Biochemist: How does a binder grip a surface that is rich in acids yet broken up by hydrophobic side chains? That is the problem posed by this site on a bacterial antitoxin.

Target: MTKSVTLKTLRPRLPKIIDDIDSKMDRFIITRRGKPVALMMSIDDYESILETLDILSDTRLMKRIKRSEANVKKGDVRSLDEIEKELGVI

Starting design, an 89-residue minibinder: QELSDEEQDKRLLRFLMRNARPLKKIAKKIEKEEEKKGEKSEDTKKIKKEIKKVDERIMRISENGELDLDDLARLYKIVNKLLAKLLFQ

Structure prediction before any mutation:
């Protein structure tokens, strides 16, 4: 969930804000004079976004993913439910 | 320099592993919010169950060491759908 905090109130609230970011994956927008100027997020969240960009920018990998989706649609590969059943996940 | 198929598959697995713990944190947050409000919904039950299944499957693939693109791609789609629903609204 994305929340906001004013620059004026940031410092006294920072310990709780960091705990929420780390434990709940909350994101905080810092506002100044009502204007959003910065964002705080967990390192895990940030690294996930960077990895997503790397994957999306790899056109050959994205083509492989897209072809895999087409194969599932044709029944050439096992469904997620079938794979979960074989791996003993429920 | 282009990644090999194996390097691409490992990148997908790394993405999945990076997001397993964040998704579990979000599921716990949702569960606590439901308890506090006294509200439970079918959508929330499905989301928590899906997160659990995804986590277990990612862990199995990591332990097995055999990377199958079809598994990885399907999990990639599911994880992205969950992240979009849960973090980017």
């Amino acid at each position: 969930m994305t929340k906001s905090v004013t620059l004026k109130t940031l410092r006294p609230r920072l310990p709780k804000i960091i705990d929420d970011i780390d434990s709940k994956m909350d994101r905080f927008i810092i506002t100044r004079r009502g204007k959003p100027v910065a964002l705080m997020m967990s390192i895990d969240d940030y690294e996930s976004i960077l990895e997503t960009l790397d994957i999306l920018s790899d056109t050959r990998l994205m083509k492989r993913i897209k072809r895999s989706e087409a194969n599932v649609k044709k029944g050439d590969v096992r469904s997620l439910d079938e794979i979960e059943k074989e791996l003993g996940v429920i | 320099q282009e990644l090999s198929d194996e390097e691409q598959d490992k990148r997908l697995l790394r993405f999945l592993m990076r997001n397993a713990r964040p998704l579990k944190k979000i599921a716990k947050k949702i569960e606590k919010e439901e308890e506090k409000k006294g509200e439970k919904s079918e959508d929330t039950k499905k989301i928590k169950k899906e997160i659990k299944k995804v986590d277990e499957r990612i862990m199995r693939i990591s332990e097995n060491g055999e990377l199958d693109l079809d598994d990885l791609a399907r999990l990639y789609k599911i994880v992205n759908k969950l992240l979009a629903k849960l973090l980017f609204q």

Structural biologist: It has to match charges and cover nonpolar surface at once, here with a helical scaffold. Every structure and binding outcome we discuss is computed, not measured.

Biochemist: Take the candidate with binder changes Q8H+E50A+L69F.

Structural biologist: Predicted affinity increases, making this the running best. In helix 3, L69 reached only target R64, while F69 also covers L61, I65 and S68. H8 in helix 1 still hydrogen-bonds to target D58 and R64, and A50 in helix 2 meets target L87. The ring's wider coverage plausibly helps, but the changes arrive together.

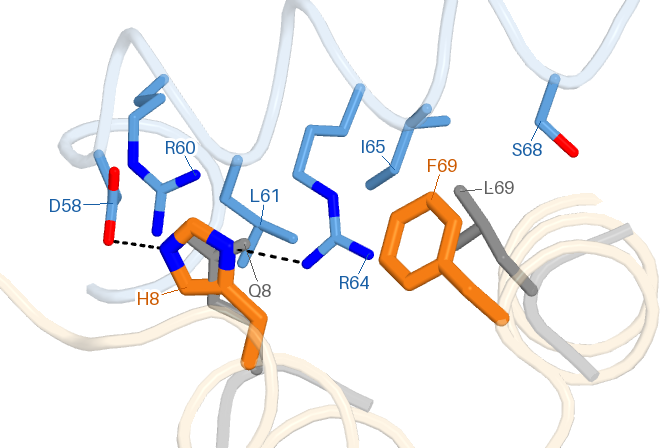
Q8H and L69F near target D58, R60, L61, R64, I65 and S68, with old side chains gray, new ones orange and target residues blue. Each close-up shows one of several predicted models, with close polar atoms joined by dashes; some don't hold up in repeat predictions, and the text doesn't count them.

Biochemist: What about L12V+L82V?

Structural biologist: It is predicted to bind far more weakly. In helix 1, L12 spans target I55 and L61, but the shorter valine reaches only L61. V82 still touches target L87. I suspect poorer filling of the hydrophobic patch, though either shortening could matter.

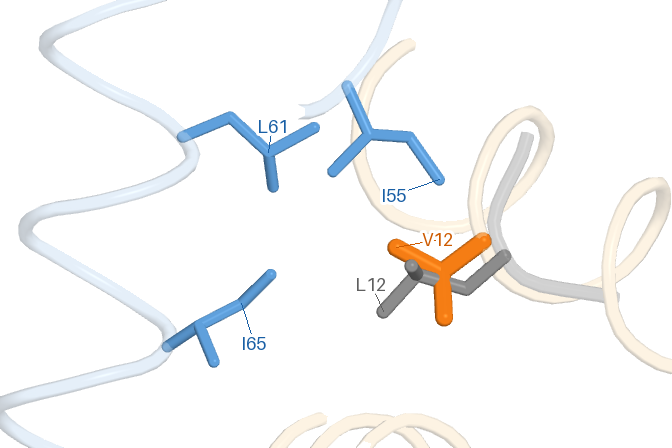
L12V beside target I55, L61 and I65.

Biochemist: And R18I+P22I, both in helix 1?

Structural biologist: This candidate is superior by the score and becomes the running best. I18 gives up arginine's salt bridges to target E47 and E51 but stays against E47 and S48, while binder R11 picks up E51. I22 keeps proline's contact with target M25 and adds D44. Removing proline may also steady the helix.

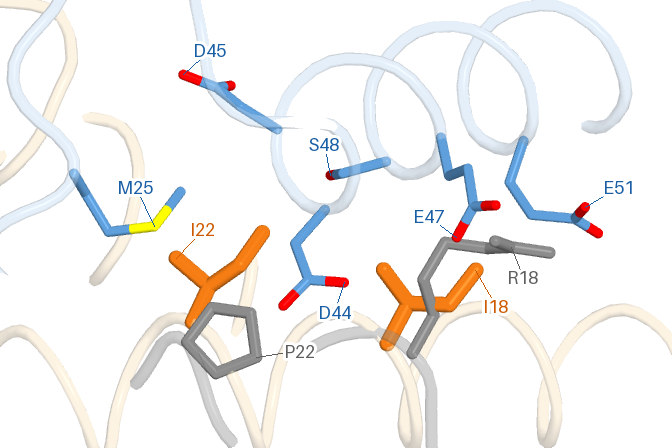
R18I and P22I near target M25, D44, E47, S48 and E51.

Biochemist: How does D5E+R74I fare?

Structural biologist: Predicted affinity is essentially unchanged, so neither change is kept. E5 loses aspartate's salt bridges to target R60 and R64. I74 loses arginine's to target D81 and E84, though it still touches L80 and E84. Those charge pairs seem dispensable, or new contacts elsewhere compensate.

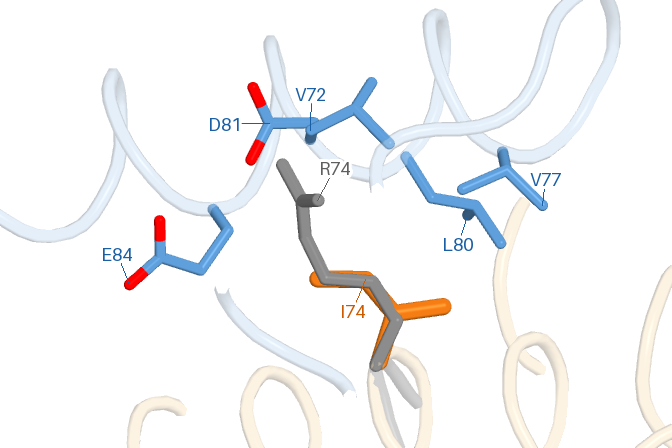
R74I among target V72, L80, D81 and E84.

Biochemist: Next, I18F+A50K+R57Q.

Structural biologist: It is inferior by the score. F18 extends to target D44 and K50 rests against target L87, but Q57 drops arginine's contact with target D76. Binder R11 also loses its bridge to target E51. Larger side chains bring no net benefit here.

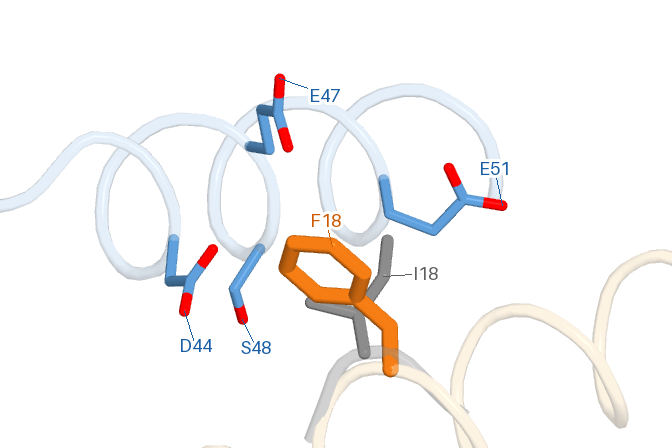
I18F beside target D44, E47, S48 and E51.

Biochemist: What happens with K25Y+K46W+K53I?

Structural biologist: Predicted affinity decreases. In helix 1, K25 bridges target D22 and D44 and hydrogen-bonds to the D22 backbone; tyrosine retains only the contact with M25. W46 trades target I90 for I83, E86 and L87, and I53 stays on I83. Removing positive charges facing an acidic target may outweigh the added nonpolar contact.

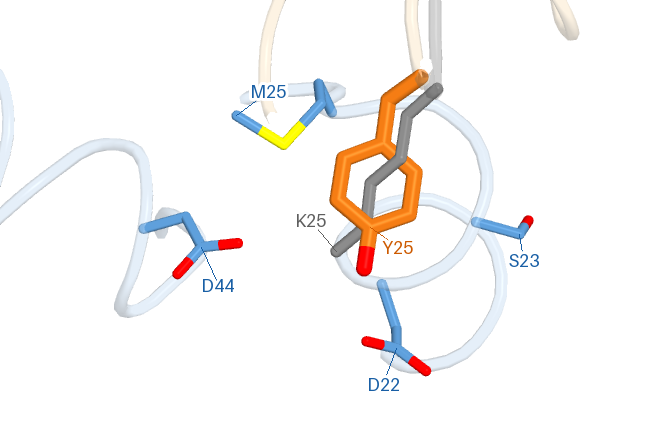
K25Y near target D22, M25 and D44.

Biochemist: And H8Q+F88A?

Structural biologist: It is level with the running best by the score, and is not adopted. Glutamine makes the same hydrogen bonds as histidine, to target D58, R60 and R64. A88, in the terminal loop, loses phenylalanine's contact with target R27. Neither ring appears essential.

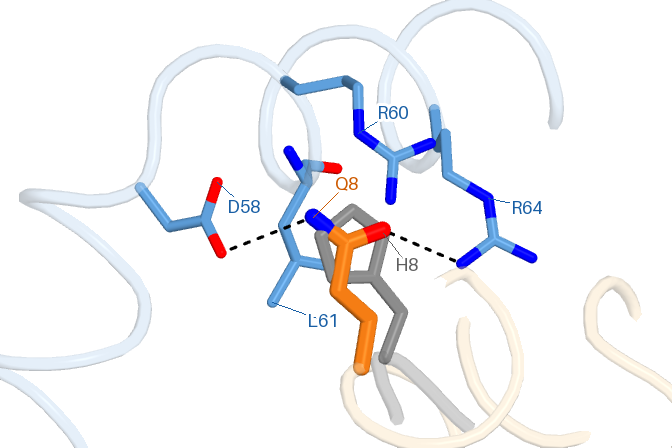
H8Q among target D58, R60, L61 and R64.

Biochemist: Consider R14P+R57E+F69Y.

Structural biologist: Weaker binding is predicted. P14 loses the salt bridge to target E51 and may distort helix 1, while E57 leaves target D76. Y69 hydrogen-bonds to the backbone of target R64 and I65 but no longer covers L61 or S68. Any of these could be costly.

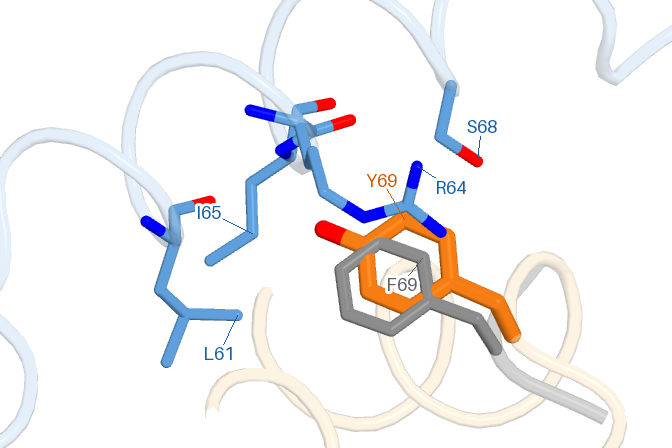
F69Y beside target L61, R64, I65 and S68.

Biochemist: What of F15E+K25R+L87V?

Structural biologist: Predicted affinity decreases. R25 preserves lysine's contacts, while V87 loses a backbone hydrogen bond to target R27. E15 gains a hydrogen bond to target T52, but puts an acid against target E51 and I55 where phenylalanine lay. That looks like a poor chemical match, though it is not tested alone.

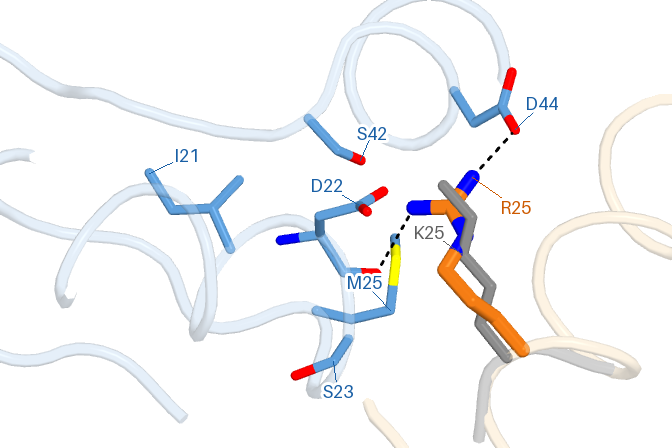
K25R near target D22, M25 and D44.

Biochemist: And S4N+K25D?

Structural biologist: This one is predicted to bind more weakly. Binder position 4 only grazes target R60 either way. D25 forfeits the bridges to target D22 and D44 and sets a negative charge near D44, so the charge reversal is the likelier cause.

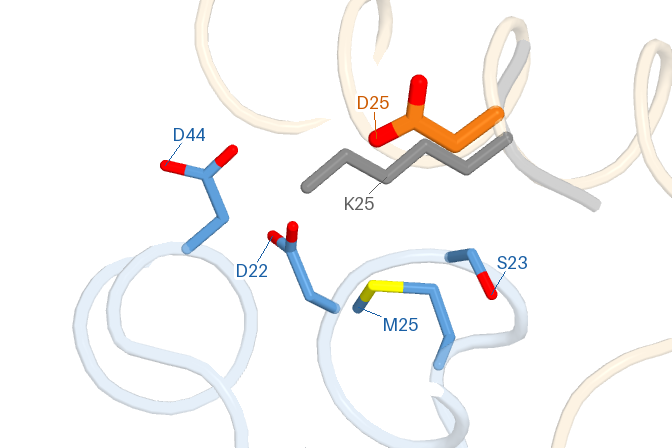
K25D near target D22, M25 and D44.

Biochemist: How about S4D+R74Y?

Structural biologist: Predicted affinity holds steady, and the running best stays. D4 remains peripheral. Y74 replaces the salt bridges to target D81 and E84 with hydrogen bonds to E84 and the L80 backbone. As with isoleucine, this position seems to manage without a charge.

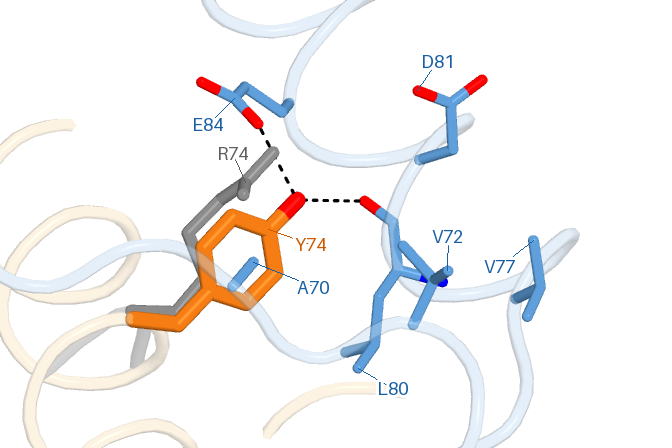
R74Y among target V72, L80, D81 and E84.

Biochemist: Now H8Y+A50F+Y76H.

Structural biologist: By the score, it is inferior. Y8 keeps the hydrogen bond to target D58 but loses those to R60 and R64. In helix 3, Y76 covered target I55 and I65, whereas histidine reaches only I55. F50 settles against target I83 and L87, apparently without making up the difference.

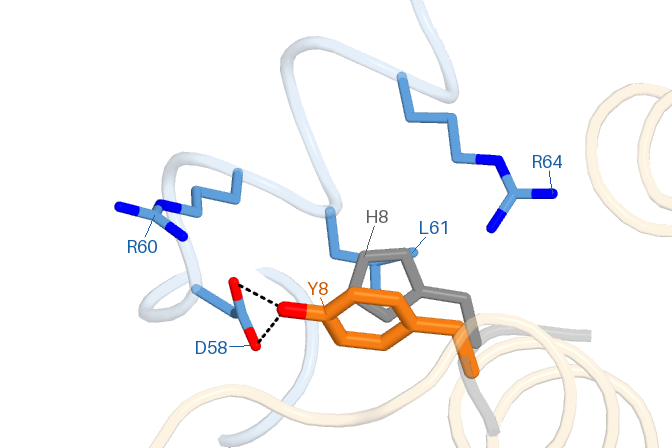
H8Y among target D58, R60, L61 and R64.

Biochemist: What does A50S+F69L+K85R do?

Structural biologist: It decreases predicted affinity. Back to leucine, binder position 69 touches only target R64, giving up L61, I65 and S68. S50 makes little contact, and R85 keeps target I90 but loses L87. This fits a useful role for F69 without isolating it.

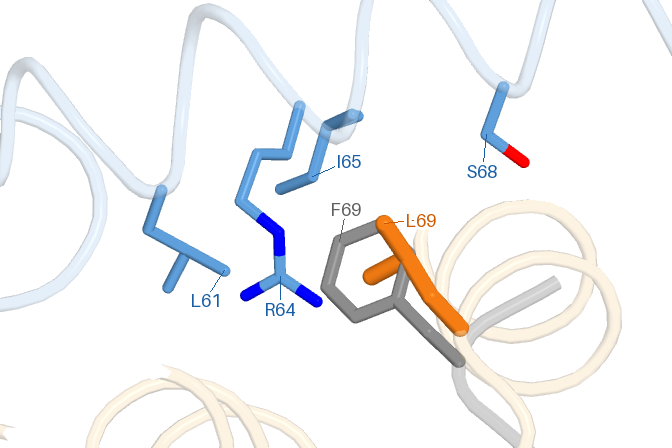
F69L beside target L61, R64, I65 and S68.

Biochemist: And E2D+N19Q+K25R?

Structural biologist: Predicted affinity decreases sharply. Yet D2 loses only a glancing contact with target R60, Q19 keeps the hydrogen bond to target S48, and R25 keeps lysine's bridges. Binder L12 slips off target I55 and binder R11 loses target E51, but the contacts do not really explain so large a drop.

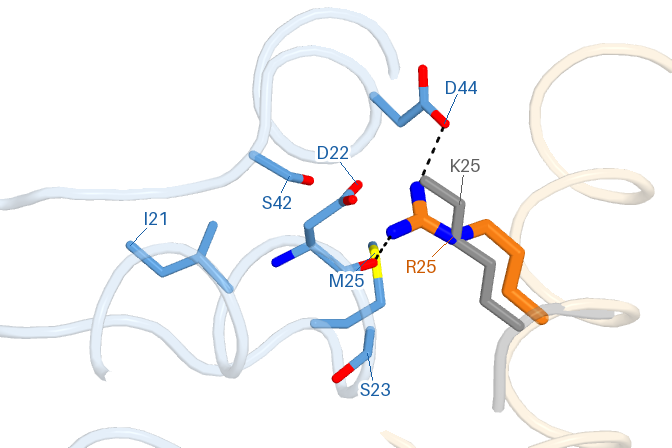
K25R beside target D22, S23, M25 and D44.

Biochemist: Take R14N+F69D+Y76Q.

Structural biologist: It is far inferior by the score, and the prediction cannot place the binder reliably, so its new contacts are unknown. The changes remove a partner for target E51 and the rings covering target I55, L61 and I65. Making that nonpolar face polar is a plausible cause.

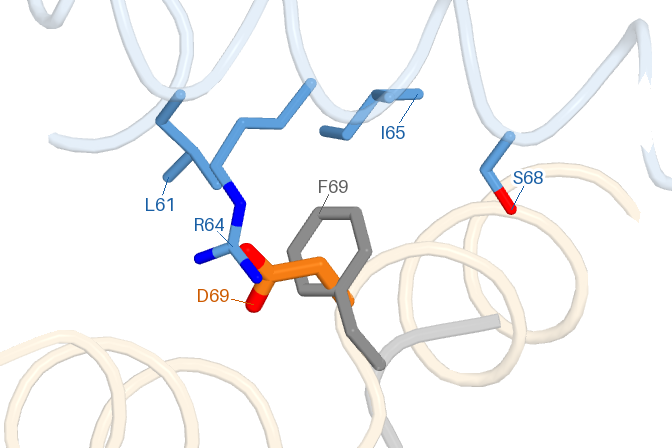
F69D, with the variant laid onto the earlier design's pose, near target L61, R64, I65 and S68.

Biochemist: What about H8Q+K46E+K77L?

Structural biologist: It is predicted to bind about as tightly as the running best, which stays. Q8 again preserves the hydrogen bonds. E46 loses target I90, while L77 keeps target E69 and adds I65. These shifts may be minor, or may cancel.

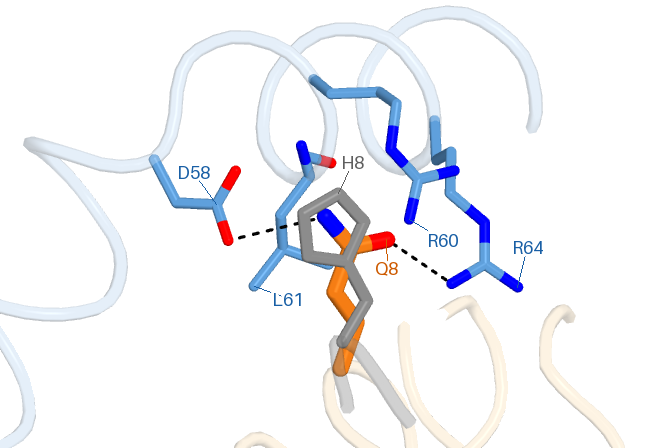
H8Q near target D58, R60, L61 and R64.

Biochemist: And L75Q+K81R+F88M?

Structural biologist: Predicted affinity hardly moves, so nothing carries forward. R81 gains a salt bridge to target E84, Q75 loses a faint contact with target L80, and M88 lets go of target R27. An extra charge pair does not guarantee a gain.

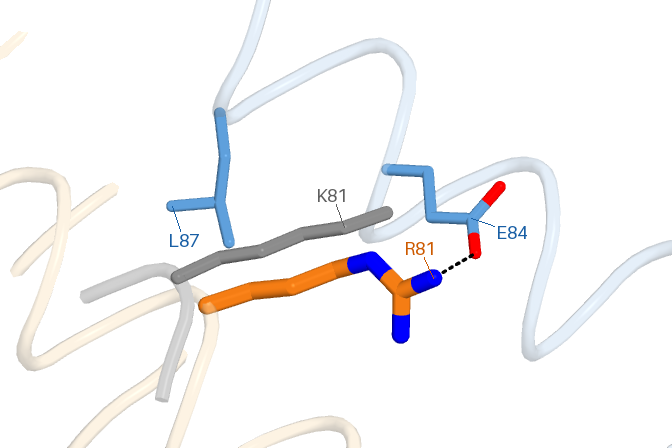
K81R near target E84 and L87.

Biochemist: How does Y76W+K77L compare?

Structural biologist: The score shows no real difference. W76 keeps target I55 and I65 and adds L56 and M62, while L77 touches target E69 as lysine did. The larger ring seems to fit, with no evident benefit from its extra reach.

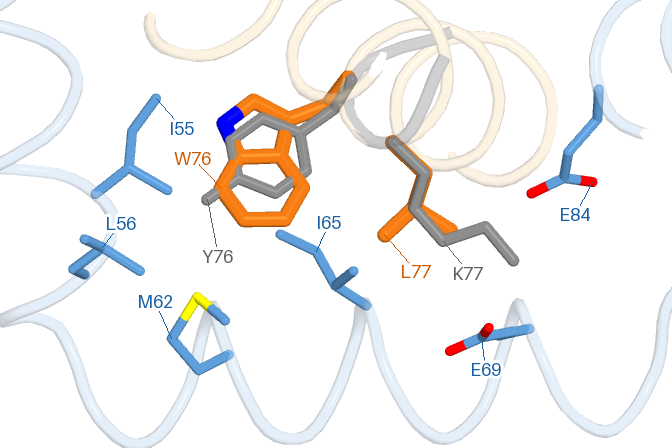
Y76W and K77L near target I55, L56, M62, I65 and E69.

Biochemist: Which design is best overall?

Structural biologist: The one carrying Q8H+E50A+L69F and R18I+P22I. It is superior to the start by the score, and its modelled interface is confident.

Final design: QELSDEEHDKRLLRFLMINARILKKIAKKIEKEEEKKGEKSEDTKKIKKAIKKVDERIMRISENGELDFDDLARLYKIVNKLLAKLLFQ

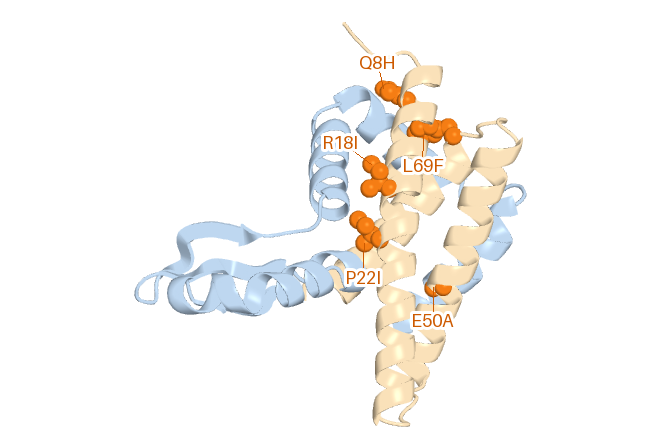
The whole final complex, with the target pale blue, the binder pale orange and side chains that differ from the start as orange spheres.

Biochemist: So what does this target want from a binder?

Structural biologist: With the caution that every candidate combines changes, the predictions favor hydrophobic cover for target I55, L61 and I65, supplied by binder L12, F15, F69 and a large aromatic at 76. Along helix 1, they favor histidine or glutamine at 8 for target D58, R60 and R64, arginines at 11 and 14 for target E51, isoleucines at 18 and 22, and lysine at 25 between target D22 and D44. Arginine at 25 keeps those contacts but appears only in candidates predicted to bind more weakly. Alanine is the best-supported choice at 50, while binder positions 74 and 88 look tolerant.

The predictions argue against shortening L12, putting polar residues on the hydrophobic patch, introducing proline into helix 1, and placing acids at binder positions 15 or 25, where they face the target's own.